# Fitting a nanobody to a MarR family transcriptional regulator

This site on a MarR family transcriptional regulator mixes oily side chains with charged and polar ones across helices, strands and loops. A binder must cover the oily surface without stranding polar groups away from water.

Target sequence: MRAKREYRNREGTEVAILDALVDRADDGMTVFELRAAVEVDIDELEQALSMLKEDDLIVVESNSETVIKPADRVVPDEPADEDDDQSIGEWLRDRMPF

Starting nanobody (VHH): QVQLVESGGGVVQPGRSLRLSCAASGFTSGGDDMAWYRQAPGKQRELVAWISNPGESINYADSVKGRFTISRDNSKNTMYLQMNSLKPEDTAVYYCATIKENLDFASTLFHWGQGTQVTVSS

Co-folded model of the target and the binder:
């Protein structure tokens, strides 16, 4: 599952972070889990997370562990593979090289 | 303020073992996830292993899986790295890291220790 189209016009590491977080939106991800999923060095991860937080696209929850979650508006309302969801994703695929 | 102090490093022959400790203090809310990183000369700092708070989830870098074991004793606020079957490529400064309390992303994500040297050579 991927972040909504309006939040994908950003640096590639930031988009990769949002996509990973959207896949785990309900549970969130720890920083270590997120680093493993995005496969960048820690300095690059820090810079990307700072940018996303500045734009209020991520939130932090600290219960027994600190987890990062996507802001609600980043998360698609419906699964990406449904026909109603195709208008944005498929439109982009038709116009962009893979 | 949070402080992390590593110990247990040294010089050993290949095939031997070492146990590293990271004593943590200064937490206001009982700590968070912890990790071991290492940095060899001329290389980037790399993740070795991490352990969740209170310890239910553990992960290892492929290069150490099966040889290293991470654990924690929350009653002592101490994390451990048991390093068995040591190889010359394990030579590095080993750092303890933990997530900053009240993470706001305005600064770095981690508190870091000063590191402890591990040297594996004949």
């Amino acid at each position: 599952m991927r972040a909504k189209r309006e939040y994908r016009n950003r640096e590639g590491t930031e988009v990769a972070i949002l996509d990973a977080l959207v896949d785990r939106a309900d549970d969130g991800m720890t920083v270590f889990e997120l680093r493993a999923a995005v496969e960048v060095d820690i300095d690059e991860l820090e810079q990307a997370l700072s940018m996303l937080k500045e734009d209020d696209l991520i939130v932090v929850e600290s219960n027994s562990e600190t987890v990062i979650k996507p802001a609600d508006r980043v998360v698609p309302d419906e699964p990406a593979d449904e026909d109603d969801d195709q208008s944005i994703g498929e439109w982009l695929r038709d116009r962009m090289p893979f | 303020q949070v402080q992390l102090v590593e110990s247990g490093g040294g010089v050993v022959q290949p095939g031997r073992s070492l146990r590293l400790s990271c004593a943590a203090s200064g937490f206001t809310s009982g700590g968070d996830d912890m990790a071991w990183y290492r940095q060899a000369p001329g290389k980037q700092r790399e993740l070795v292993a991490w352990i969740s708070n209170p310890g239910e989830s553990i992960n290892y870098a492929d290069s150490v899986k099966g040889r290293f074991t991470i654990s924690r004793d929350n009653s002592k606020n101490t994390m451990y790295l048991q390093m068995n079957s040591l190889k010359p490529e394990d030579t590095a400064v080993y750092y303890c890291a933990t997530i900053k309390e009240n993470l706001d992303f305005a600064s770095t994500l981690f508190h870091w220790g000063q590191g402890t040297q591990v040297t594996v050579s004949s």

Every structure and binding outcome here comes from computation rather than measurement. Numbering is sequential along each chain. Each candidate is compared with the reference, the best design so far, which is initially the starting nanobody.

## Trp50Ser

Does Trp50Ser reduce the binder's hold on the target? Yes, the predicted hold is greatly reduced.

In CDR2, Trp50 rests against target Phe32. Serine yields no reliable pose, probably because its small polar side chain cannot replace a broad aromatic face.

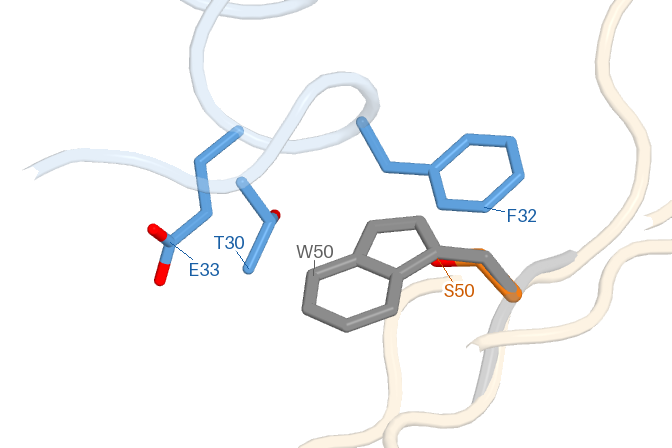
Trp50Ser is overlaid on the reference pose, with the old side chain gray, the new one orange, and target Thr30, Phe32 and Glu33 blue. The close-ups each come from a single predicted structure, whose polar contacts are dashed; the text goes by what most predictions agree on, which may be fewer bonds.

## Phe110Gly

What consequence does Phe110Gly have for binding? Predicted binding becomes much weaker.

Phe110 in CDR3 covers a hydrophobic cluster of target Val31, Phe32 and Ile42. Glycine presumably leaves that cluster bare, and the binder's placement becomes uncertain.

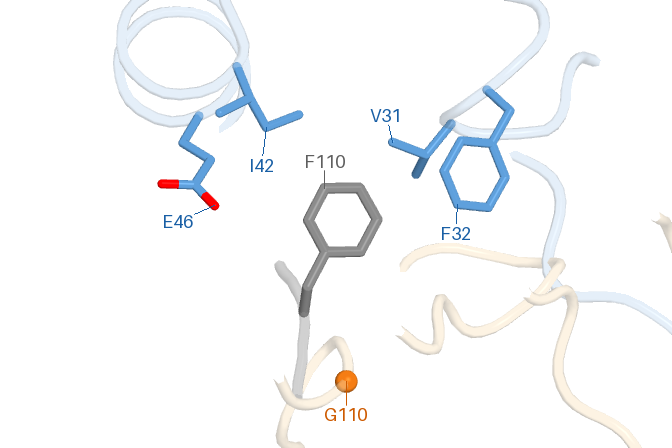
Phe110Gly is overlaid on the reference pose beside target Val31, Phe32, Ile42 and Glu46.

## Leu109Asp

Does Leu109Asp help or harm binding? It harms predicted binding.

Leu109 in CDR3 touches target Val31, Glu46 and Leu49, and its backbone hydrogen-bonds to Glu46. Aspartate gives no dependable pose; its charge likely suits neither the oily neighbours nor the glutamate.

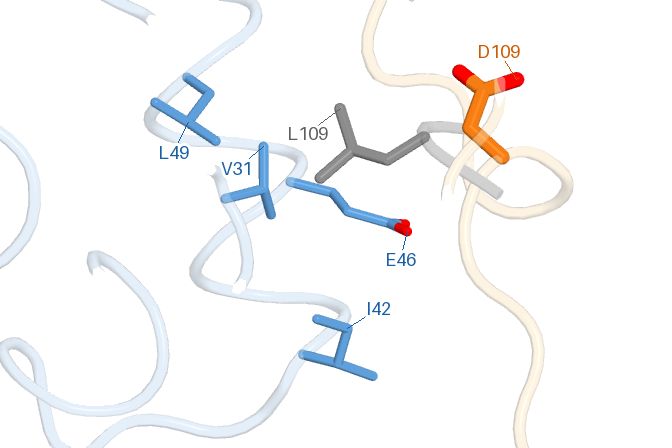
Leu109Asp appears with target Val31, Ile42, Glu46 and Leu49.

## Phe110Ser

Would Phe110Ser be expected to raise or lower binding? Lower it, most likely by a wide margin.

As with glycine, the complex cannot be placed with confidence. A hydroxyl seems no substitute for a ring against target Val31, Phe32 and Ile42.

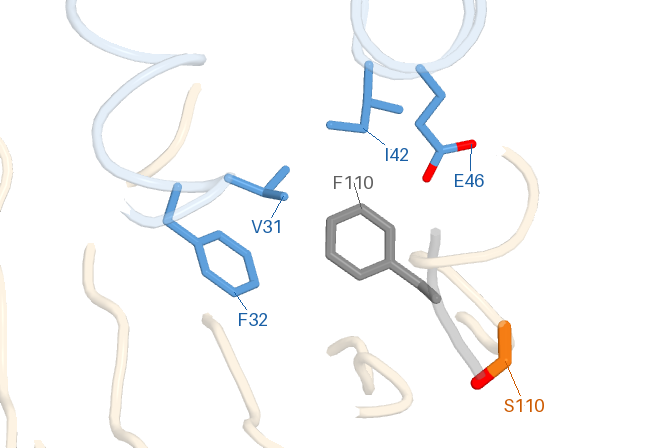
Phe110Ser appears with target Val31, Phe32, Ile42 and Glu46.

## Ile99Val

Does Ile99Val leave the target bound more firmly? Yes, the modelled hold is firmer, and this candidate becomes the reference.

Ile99 in CDR3 contacts target Val31, Phe32 and Thr66. Valine, one carbon smaller, keeps Val31 and Thr66, while framework Gln44 gains a hydrogen bond to target Asp41. The trim may let the binder settle differently.

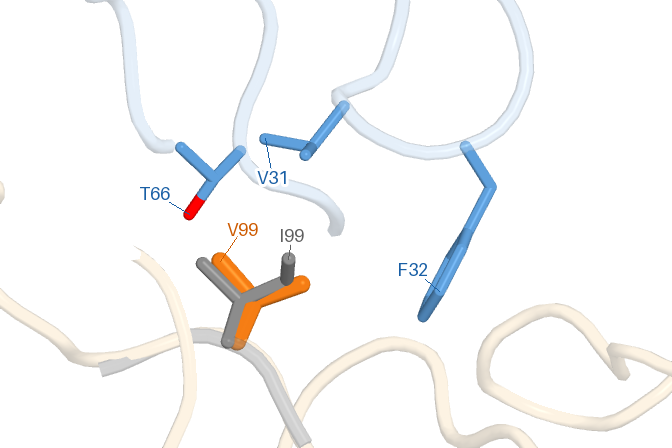
Ile99Val appears with target Val31, Phe32 and Thr66.

## Leu109Tyr

What happens when the binder carries Leu109Tyr? Predicted binding deteriorates sharply.

In this reference, leucine lies against target Glu46 and Leu49. Tyrosine produces no trustworthy pose, perhaps because its long, rigid ring fits poorly beside that helix.

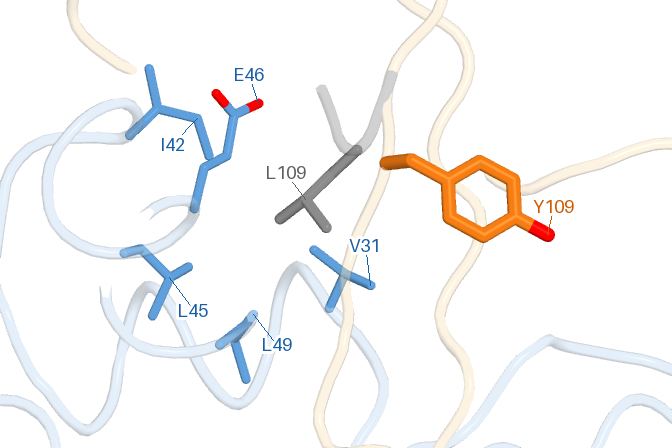
Leu109Tyr is overlaid on the reference pose near target Val31, Ile42, Leu45, Glu46 and Leu49.

## Ala35Pro

Does Ala35Pro loosen the binder's hold? Yes, the computed hold is reduced.

Ala35 in CDR1 touches target Phe32, whereas proline makes no consistent contact. Binder Arg45 gains a salt bridge with target Asp43, but losses include the bond from binder Gln44 to target Asp41 and Val99's contact with target Thr66. Proline's constrained backbone may shift the binding face.

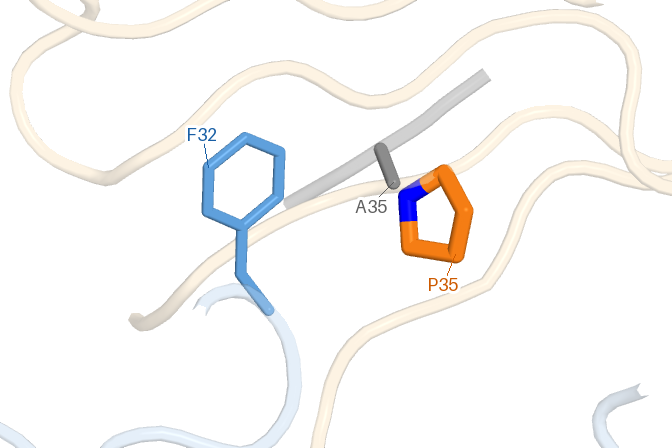
Ala35Pro appears beside target Phe32.

## Leu109Gly

What does Leu109Gly do to binding? Modelled binding becomes far weaker.

Glycine removes the side chain that meets target Glu46 and Leu49, and no convincing pose emerges. Added flexibility may also unsettle the backbone hydrogen bond to Glu46.

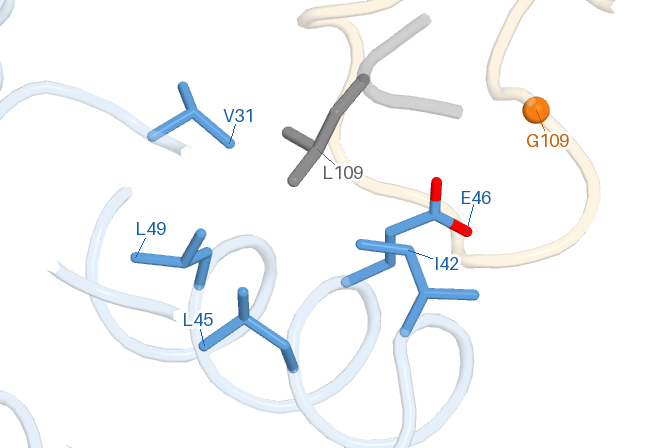
Leu109Gly is overlaid on the reference pose near target Val31, Ile42, Leu45, Glu46 and Leu49.

## Phe105Tyr

Is Phe105Tyr a help or a harm? It harms predicted binding severely.

Phe105 in CDR3 nestles between a target helix (Leu49, Ser50, Lys53) and strands (Ile58, Val60, Ile68). Tyrosine adds only a hydroxyl, yet the pose becomes doubtful. This largely oily pocket may lack room or a partner for it.

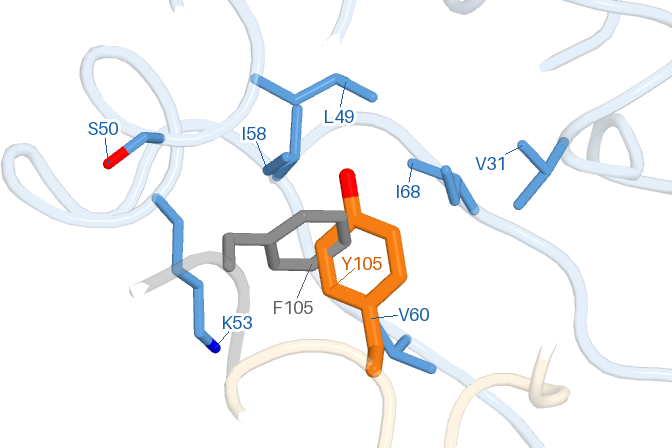
Phe105Tyr is overlaid on the reference pose among target Val31, Leu49, Ser50, Lys53, Ile58, Val60 and Ile68.

## Phe105Gly

Relative to the reference, should Phe105Gly raise or lower binding? It is expected to lower it greatly.

Glycine could in principle keep the backbone hydrogen bond to target Ser50, but has nothing to fill the pocket. No reliable arrangement appears, suggesting that the ring is an anchor.

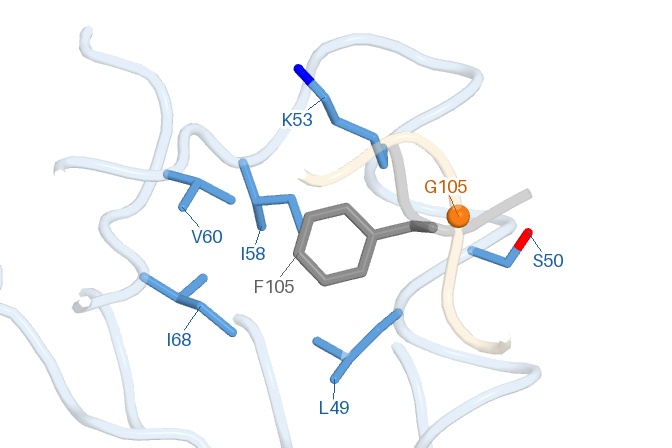
Phe105Gly appears with target Leu49, Ser50, Lys53, Ile58, Val60 and Ile68.

## Thr108Arg

Is the target held more firmly with Thr108Arg? No, about as firmly in the prediction, so the reference keeps threonine.

Thr108 in CDR3 leans on target Glu46, while arginine forms salt bridges with target Asp43 and Glu46. The cost of shedding water and immobilizing a long side chain may cancel that attraction.

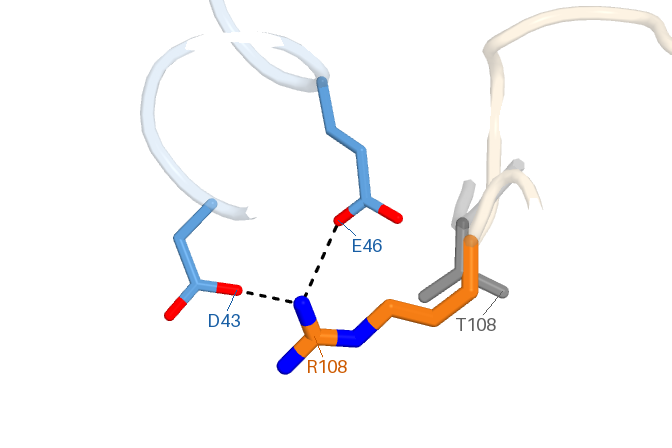
Thr108Arg appears with target Asp43 and Glu46.

## Ala35Gly

What happens to binding with Ala35Gly? Predicted binding improves greatly, and Gly35 joins Val99 in the reference.

Alanine's methyl contacts target Phe32, which glycine only grazes. However, binder Leu47 and Val99 now both press against that ring. Removing the methyl plausibly lets Phe32 sit deeper among larger hydrophobic partners.

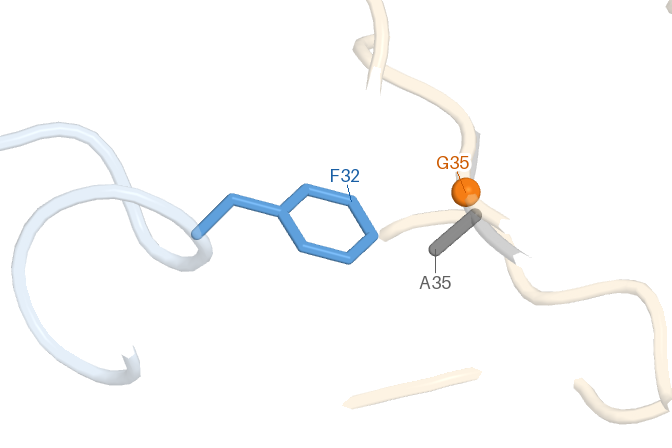
Ala35Gly appears beside target Phe32.

## Leu109Trp

Does Leu109Trp reduce the hold on the target? Yes, the modelled hold falls steeply.

Leucine here contacts target Val31, Glu46 and Leu49. Tryptophan leaves Val31, hydrogen-bonds to target Ser50 and reaches Lys53, Ile58, Val60 and Ile68. Meanwhile, binder Phe105 loses target Leu49, Lys53 and its bond to Ser50. Despite new contacts elsewhere, the two rings apparently compete for one pocket at a net cost.

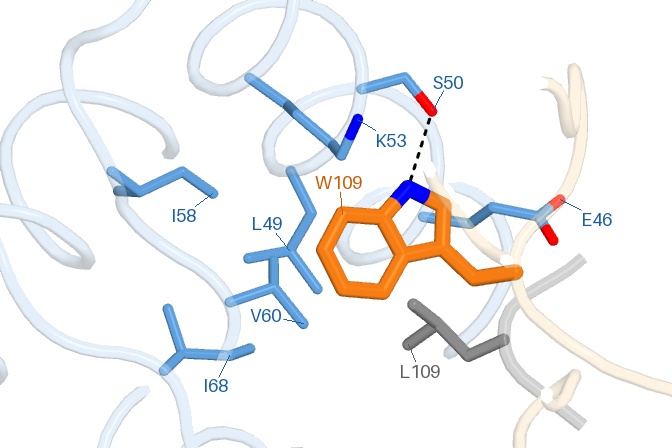
Leu109Trp appears with target Glu46, Leu49, Ser50, Lys53, Ile58, Val60 and Ile68.

## Gly35Ile

What consequence does Gly35Ile have? Computed binding becomes much weaker.

Glycine scarcely meets target Phe32, and with isoleucine the binder's position is unresolved. Although hydrophobic, the branched side chain probably takes space the target's ring needs.

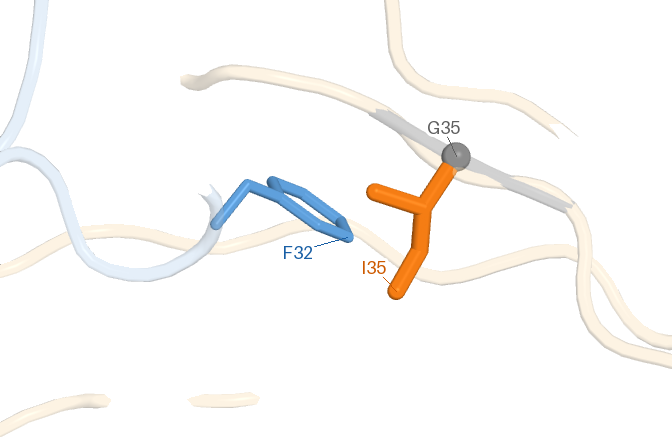
Gly35Ile is overlaid on the reference pose beside target Phe32.

## Leu103Met

Does Leu103Met help or harm? It does great harm to predicted binding.

Leu103 in CDR3 rests on target Thr66. Methionine is similarly oily, though longer and more flexible, yet gives no credible pose. That modest contact does not explain so large a loss.

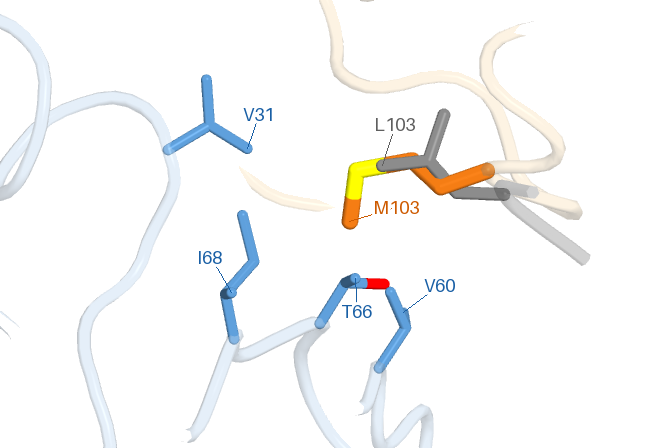
Leu103Met appears with target Val31, Val60, Thr66 and Ile68.

## Leu103Ile

Would Leu103Ile be expected to raise or lower binding? Lower it, though less than methionine does.

Leucine's packing against target Thr66 gives way to glancing contact with Val31, Val60 and Thr66. Branching nearer the backbone seems to spoil the fit.

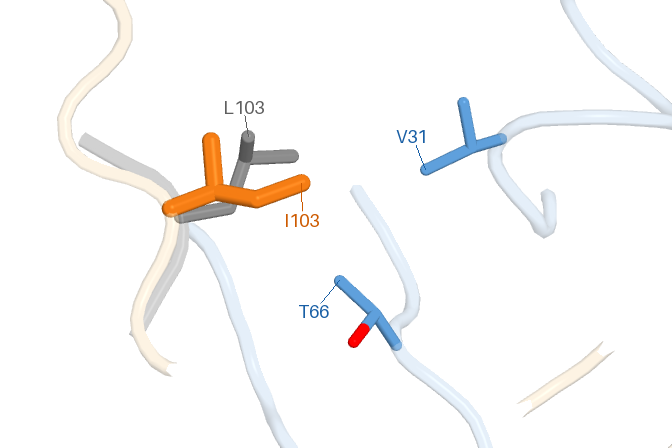
Leu103Ile appears with target Val31 and Thr66.

## Gly35Lys

Does Gly35Lys leave the target more firmly bound? No, far less firmly, by prediction.

Where glycine just brushes target Phe32, lysine brings length and charge, and no settled pose results. Crowding is a likely cause, as with isoleucine; repulsion from target Arg35 might contribute.

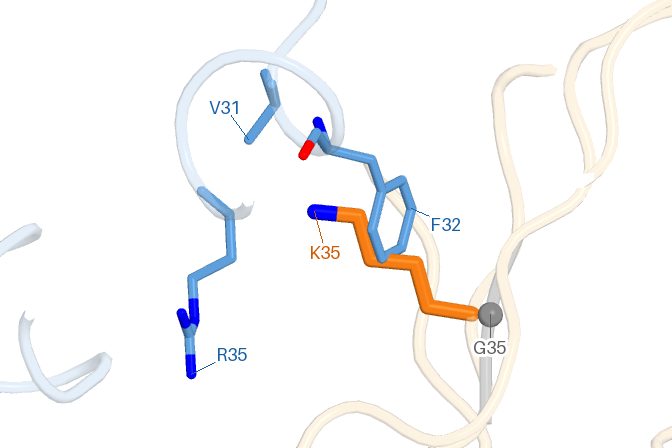
Gly35Lys is overlaid on the reference pose near target Val31, Phe32 and Arg35.

## Phe105Pro

How does binding respond to Phe105Pro? Modelled binding deteriorates heavily.

Proline keeps the backbone hydrogen bond to target Ser50 and contact with Lys53, but loses Leu49, Ile58, Val60 and Ile68. Binder Leu103 and Trp112 pick up target Val60 and Ile42 respectively, apparently too little to offset the vacated pocket.

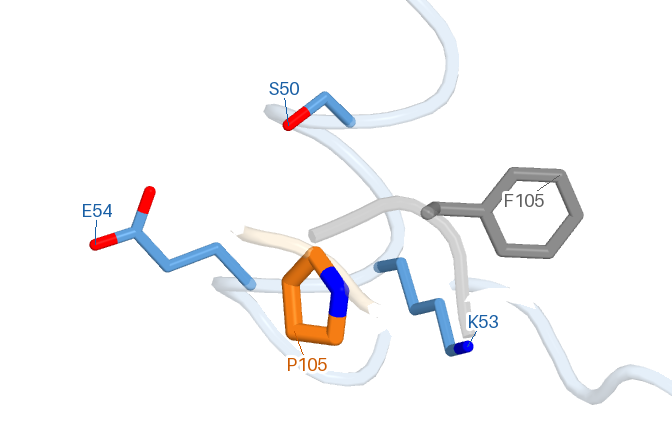
Phe105Pro appears with the reference binder laid onto the new pose, near target Ser50, Lys53 and Glu54.

## What this target wants from a binder

The best design overall carries Ile99Val/Ala35Gly. It is predicted to bind far better than the start, with moderate confidence in its modelled interface.

Final sequence: QVQLVESGGGVVQPGRSLRLSCAASGFTSGGDDMGWYRQAPGKQRELVAWISNPGESINYADSVKGRFTISRDNSKNTMYLQMNSLKPEDTAVYYCATVKENLDFASTLFHWGQGTQVTVSS

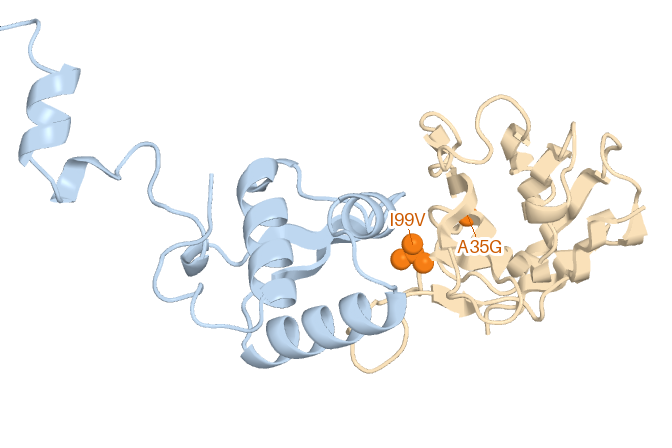
The final complex shows the target in pale blue and the binder in pale orange, with Ile99Val/Ala35Gly marked by orange spheres.

The predictions favor closely fitted hydrophobic side chains in CDR3. Phenylalanine at 105 fills the pocket lined by target Leu49, Ile58, Val60 and Ile68, and phenylalanine at 110 covers target Val31, Phe32 and Ile42. Leucine is preferred at 109, beside target Glu46 and Leu49, and at 103, against target Thr66.

Around target Phe32, they favor room as well as cover: glycine at binder position 35 and valine at 99, with Leu47 and Trp50 against the ring. Hydrogen bonds accompany this packing, linking binder Asp32 to target Thr66, Gln44 to target Asp41, Asn53 to target Ser64, and the CDR3 backbone to target Glu46 and Ser50. Binder position 108 accepts threonine or arginine, with no predicted gain from the added salt bridges.

The predictions argue against bulk or proline at binder position 35, small replacements for the rings at 50, 105 and 110, and aspartate, glycine or large aromatics at 109. Even close substitutes, such as tyrosine at 105 or isoleucine and methionine at 103, are expected to weaken binding.